At the centre of this site was a helical lysine that three consecutive or nearly consecutive residues of the starting antibody's CDR-L2 engaged through packing, a backbone hydrogen bond and a salt bridge. The target was a stress-response A/B barrel domain-containing protein from leotiomyceta, and the binder was an antibody Fv. Binding was never measured; all structures and outcomes described here were computed.

Target sequence: MGGKILRVTMFKIPGKENQLKLAENYKKLSTEALKDGKPYILSLQAGPTIEDSRSNGFTFVAKTEFASLEDMKYYDDEDQVHLSLKKTALQMNIQEIVILYAEPLVTL

Starting Fv: VH: EVTLKESGPALVKPTQTLTLTCTFSGFSLSTISVGVGWIRQPPGKALEWLANIGWNETLGYNPSLKNRLTISKDTSKNQVVLTMTNMDPVDTATYYCARRRFLGYDVWGQGTMVTVSS VL: DIQMTQSPSSLSASVGDRVTITCLASEDVYITVAWYQQKPGKAPKLLIYAVDLLQSGVPSRFSGSGSGTDYTLTISSLQPEDFATYYCQQSYNKTGTFGGGTKVEIK

Residues were numbered sequentially along each chain, not by an antibody scheme. Binder residues are marked VH or VL, and unmarked residues belong to the target. Each trial was built on and compared with the parent sequence, the best design up to that point.

## Trial 1: CDR-H1, L1 and L2

VH S33K + VL I31E + VL L53N greatly reduced predicted binding, and no reliable complex was modelled. In the parent sequence, VL I31 lay against L83 and K87, VL L53 rested on K87, and VH S33 grazed D76 and K86. Losing two hydrophobic side chains and placing a lysine near K86 may both have contributed.

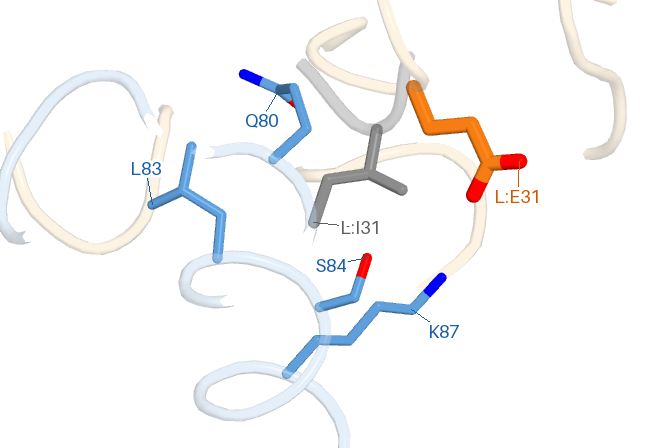
VL I31E laid onto the parent pose near Q80, L83, S84 and K87, with the old side chain gray, the new one orange and target residues blue. These views use one predicted model apiece and draw its polar contacts as dashes; the text counts only contacts that most of the models share.

## Trial 2: CDR-H1, H2 and L1

With VH I32S + VH N56S + VL I31F, predicted binding was sharply reduced. The parent residues had contacted I99, K73 and the L83/K87 pair, respectively. The variant could not be placed with confidence, so its contacts and the share of each change remained unknown.

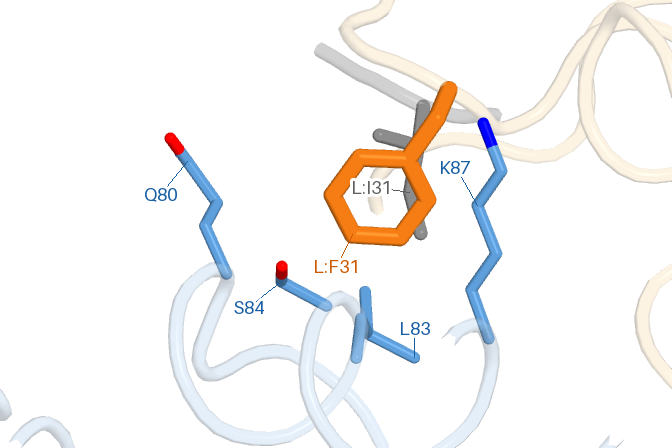
VL I31F beside target Q80, L83, S84 and K87.

## Trial 3: CDR-H1, H3 and L3

The combination VH I32R + VH F102W + VL K94Y strongly reduced predicted binding and left the binding mode uncertain. It put a charge where VH I32 had met I99, enlarged the ring lying against K86, K87 and L90, and removed the lysine paired with E78. Any of these could have been costly.

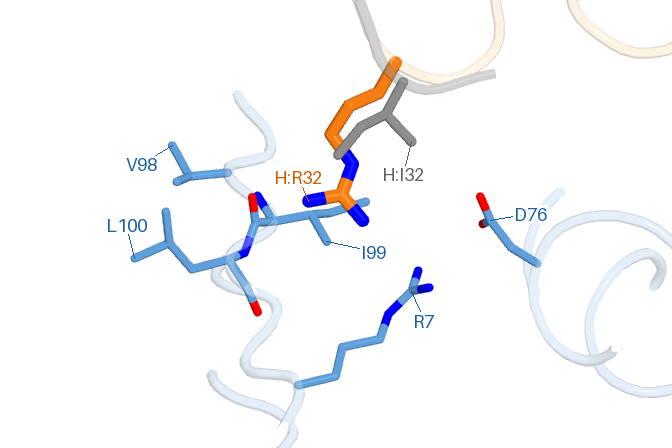
VH I32R laid onto the parent pose near target D76, V98, I99 and L100.

## Trial 4: CDR-H1

VH S33D greatly improved predicted binding. The serine had only brushed D76 and K86, whereas the aspartate formed a salt bridge with K86. It also came close to the like charge of D76, but the new ion pair apparently outweighed that repulsion. The change was carried forward.

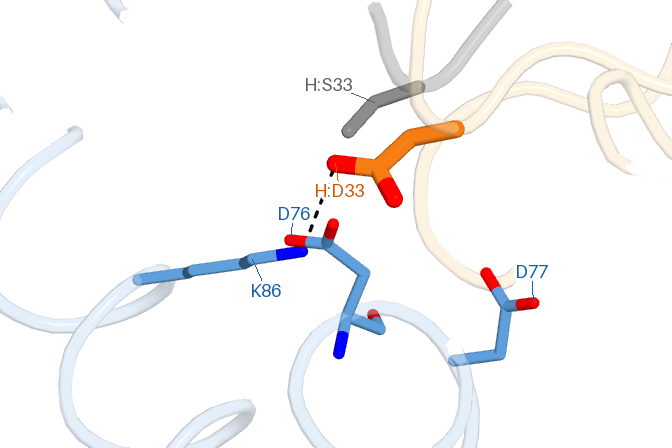
VH S33D with target D76, D77 and K86.

## Trial 5: CDR-H2

After VH T58S, predicted binding was essentially unchanged. Both side chains hydrogen-bonded to D77, suggesting that the threonine methyl group added little. VH D33 no longer lay close to D76, without evident benefit. The parent sequence was retained.

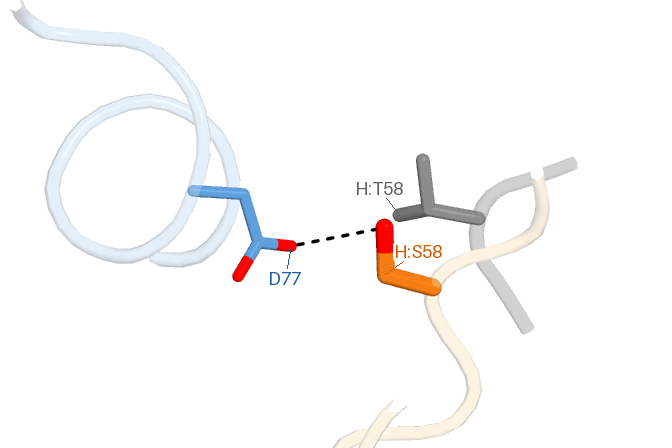
VH T58S next to target D77.

## Trial 6: CDR-H2

VH W55F + VH N56D + VH T58R reduced predicted binding. VH D56 formed a salt bridge with K73, and VH R58 with D77 and E78, replacing hydrogen bonds to K73 and D77. Meanwhile, VH F55 lost the tryptophan's packing against D76 and only skimmed Y101. Exposed charges are already well solvated, so the added ion pairs may not have repaid the lost contacts.

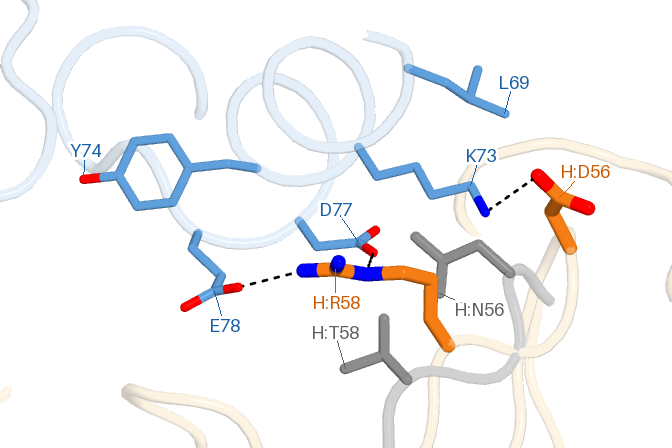
VH T58R and VH N56D near target K73, D77 and E78.

## Trial 7: CDR-H3

The single change VH F102W greatly reduced predicted binding. Tryptophan contacted L83, K86, K87 and L90, just as phenylalanine had. Elsewhere, however, VH N56 lost its backbone hydrogen bond to K73 and VL K94 its packing against E78. The larger ring may have fitted only by shifting the rest of the Fv.

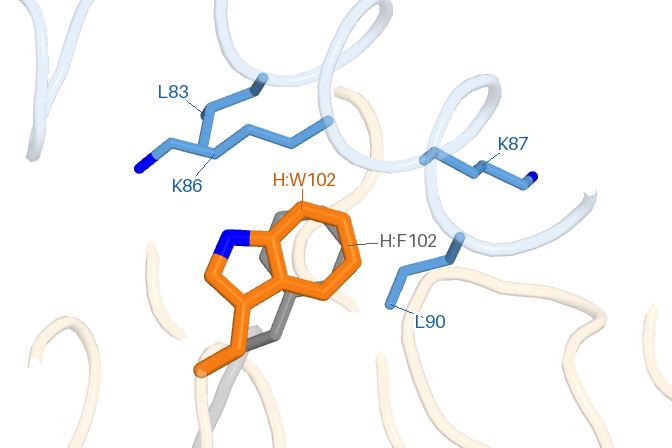
VH F102W among target L83, K86, K87 and L90.

## Trial 8: CDR-H2 and H3

For VH N56Y + VH F102Y, predicted binding was much reduced. VH Y56 kept its K73 contacts and reached L69 and Y101, but gave up the hydrogen bond to D77. VH Y102 retained only L90, losing L83, K86 and K87. Its hydroxyl was possibly unsuited to a surface of leucines and lysine methylene groups, although the two changes were not separated.

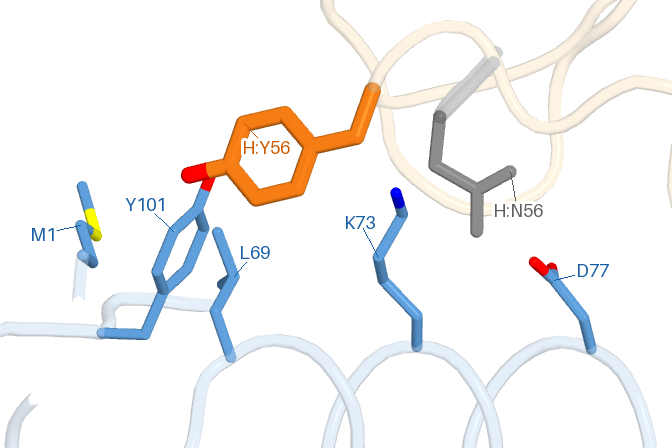
VH N56Y with target L69, K73, D77 and Y101.

## Trial 9: CDR-H2, H3 and L1

VH W55R + VH F102L + VL I31F severely reduced predicted binding, with no dependable pose. VH W55 had lain against D76, while VH F102 and VL I31 had shared L83 and K87. Reshaping both partners of that helical patch may have spoiled the fit.

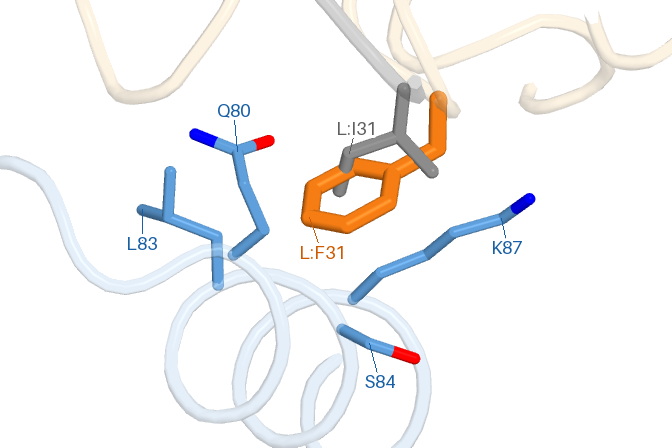
VL I31F near target Q80, L83, S84 and K87.

## Trial 10: CDR-H2 and H3

Together, VH G54L + VH T58S + VH R101F improved predicted binding. Neither VH G54 nor VH R101 had made a consistent target contact; now the leucine lightly touched D77 and the phenylalanine packed against L90. VH S58 preserved the hydrogen bond to D77. VH D33 was no longer near D76, and VH N56 lost its backbone bond to K73.

Because VH T58S alone had been neutral, the gain probably involved the other changes, with the new hydrophobic contact at L90 a plausible source. All three entered the parent sequence.

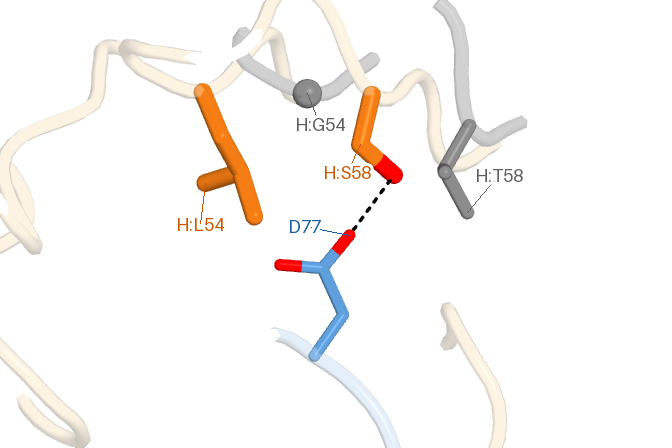
VH T58S and VH G54L beside target D77.

## Trial 11: VL framework and CDR-L2

VL Y49W + VL A50Y left predicted binding greatly reduced. Both new rings packed against L90, which VL Y49 had scarcely reached, and VL Y50 kept the alanine's contacts with K87. However, VH F102 came away from L83 and K87, suggesting that the added bulk displaced it.

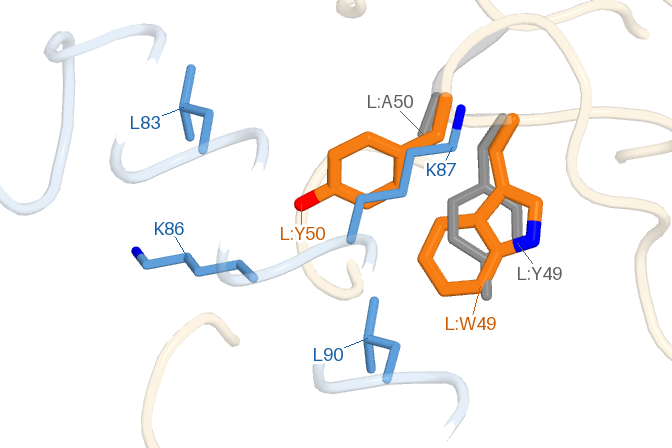
VL A50Y and VL Y49W with target L83, K86, K87 and L90.

## Trial 12: CDR-H1 and L1

With VH I32L + VL I31V, predicted binding stayed about the same. VH L32 still met I99, while the shorter VL V31 held L83 but lost K87. VL K94 gained a salt bridge with E78. These conservative aliphatic changes seemed tolerated together, but were not kept.

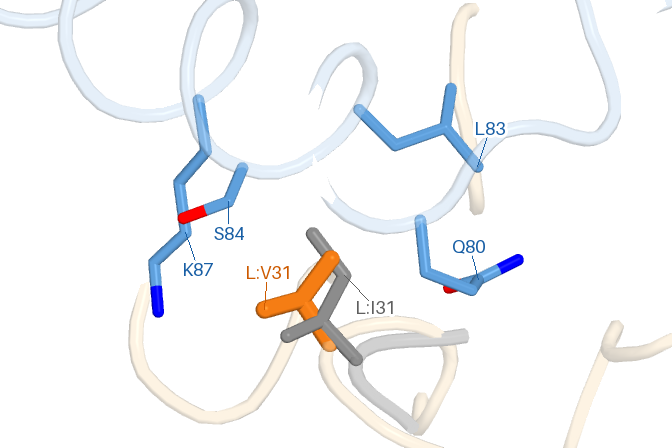
VL I31V near target Q80, L83, S84 and K87.

## Trial 13: CDR-H2 and L2

The pair VH S58Y + VL D52E reduced predicted binding. The tyrosine exchanged the serine's hydrogen bond to D77 for one to E78 and lay across K73, D77 and E78. The glutamate maintained the salt bridge with K87. The lost D77 bond or the longer, more flexible acid may have been responsible, but the contacts did not settle this.

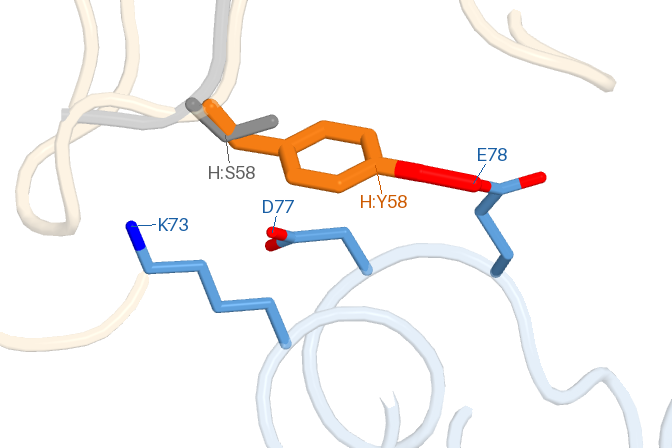
VH S58Y with target K73, D77 and E78.

## Trial 14: CDR-H2 and L3

VH L54Y + VL N93S left predicted binding effectively unchanged. VL S93 turned a marginal contact with E78 into a hydrogen bond, while VH Y54 lost the leucine's light touch on D77. VH S58 gained a hydrogen bond to K73 and VH L103 reached L83, but VH W55 came off D76. Gains and losses may have cancelled, and the parent sequence stood.

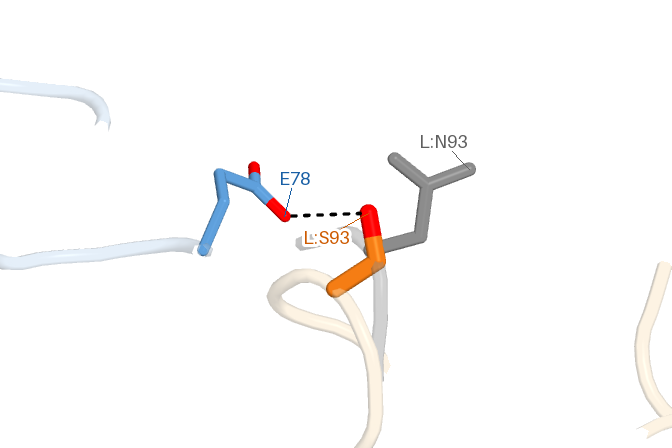
VL N93S next to target E78.

## Trial 15: CDR-L1

On its own, VL T32I reduced predicted binding. The threonine had made only glancing contact with Q80, and the isoleucine made similarly little with L83. These contacts did not explain the loss.

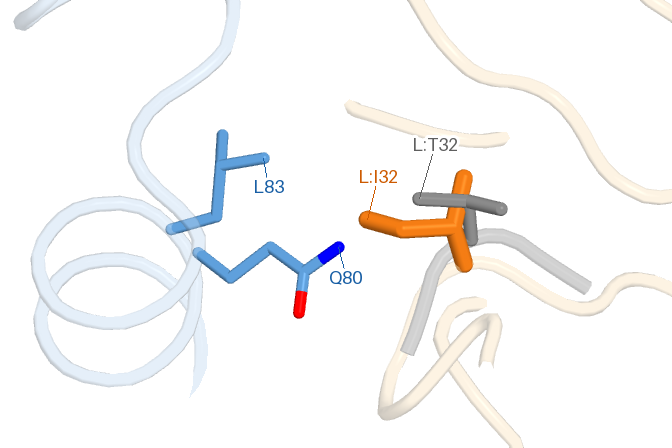
VL T32I with target Q80 and L83.

## Trial 16: CDR-H3, L1 and L3

After VH F102L + VL I31F + VL G96S, predicted binding was sharply reduced, and no trustworthy complex emerged. VL G96 had lacked a stable target contact. The other two changes also occurred in trial 9, consistent with disturbed packing around L83 and K87 in both variants.

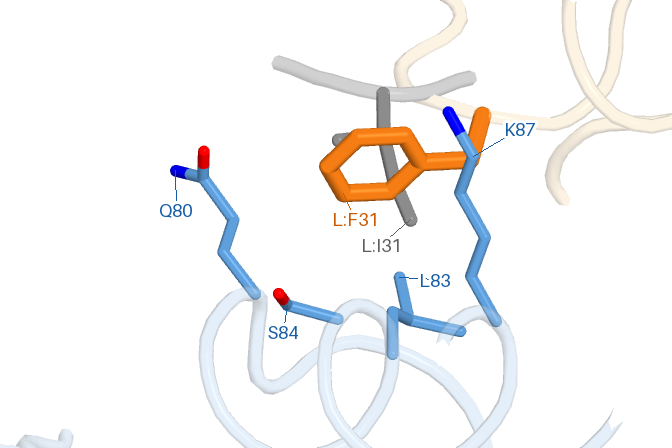
VL I31F alongside target Q80, L83, S84 and K87.

## Trial 17: CDR-H2 and L3

VH N56T + VL Y92N improved predicted binding. The threonine kept the hydrogen bond to D77 and added packing against D76 and D77, and VH L54 also settled onto D77. VL N92 replaced aromatic packing against Q80 with a hydrogen bond. Compact polar side chains appeared to suit this polar stretch of helix, though neither change was tested alone. Both were carried forward.

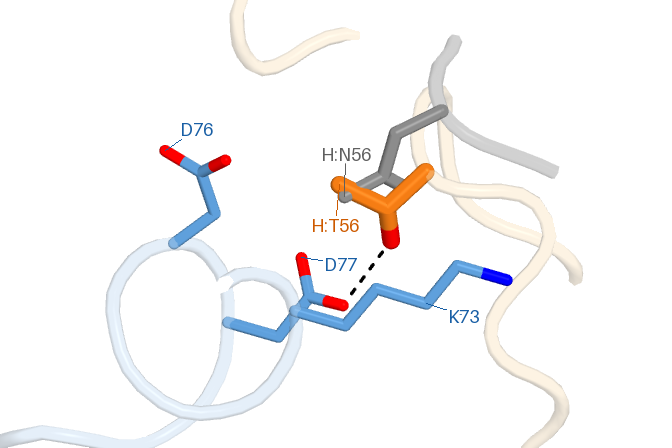
VH N56T with target K73, D76 and D77.

## Trial 18: CDR-H2 and L1

With VH T56N + VL I31F, predicted binding was greatly reduced. The restored asparagine bonded to K73 and D77 but lacked the threonine's packing. VL F31 spread beyond L83 and K87 to Q80 and S84. Every variant containing VL I31F suffered a large loss, suggesting that the ring was too bulky, although that change was never isolated.

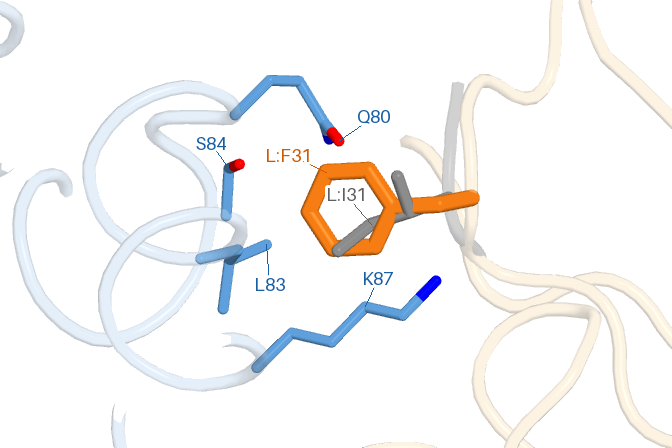
VL I31F with target Q80, L83, S84 and K87.

## Final design and site preferences

The best design came from trial 17 and carried VH S33D + VH G54L + VH N56T + VH T58S + VH R101F + VL Y92N. Its predicted binding was greatly improved over the start, and its interface was modelled with confidence.

Final Fv: VH: EVTLKESGPALVKPTQTLTLTCTFSGFSLSTIDVGVGWIRQPPGKALEWLANILWTESLGYNPSLKNRLTISKDTSKNQVVLTMTNMDPVDTATYYCARRFFLGYDVWGQGTMVTVSS VL: DIQMTQSPSSLSASVGDRVTITCLASEDVYITVAWYQQKPGKAPKLLIYAVDLLQSGVPSRFSGSGSGTDYTLTISSLQPEDFATYYCQQSNNKTGTFGGGTKVEIK

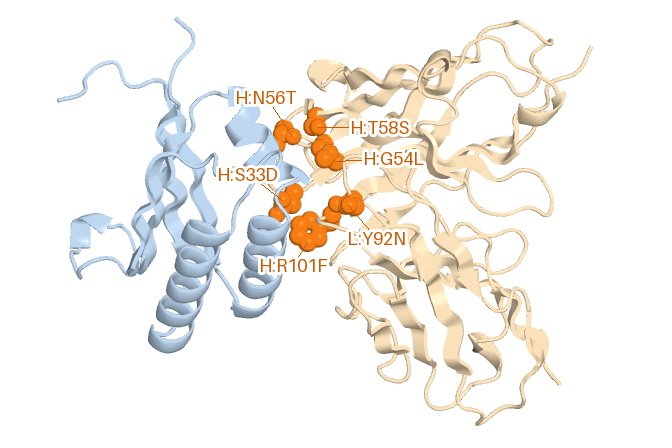
The final complex, with the target pale blue, the binder pale orange and side chains that differ from the start as orange spheres.

The predictions favored closely fitted hydrophobic side chains on the helical face formed by L83, K86, K87 and L90. VH F102 spanned that face, VH F101 covered L90, and VL I31, VL A50 and VL L53 gathered around K87. Each target lysine also had an aspartate partner: VL D52 for K87 and VH D33 for K86, the latter giving the clearest gain from a single change.

Along the polar stretch from D76 to Q80, the preferred design used small hydrogen-bonding residues, VH T56 at D77 and VL N92 at Q80, with VL K94 opposite E78. VH L54, VH W55 and VL Y30 supplied packing there, and the aliphatic VH I32 reached the strand residues I97 and I99.

The predictions argued most directly against VH F102W and VL T32I. Combined changes also cautioned against other replacements of VH F102, an aromatic or acidic residue at VL 31, added bulk at VL 49 and VL 50, and large side chains at VH 58. Extra contacts or salt bridges did not reliably improve predicted binding when they came at the expense of existing packing.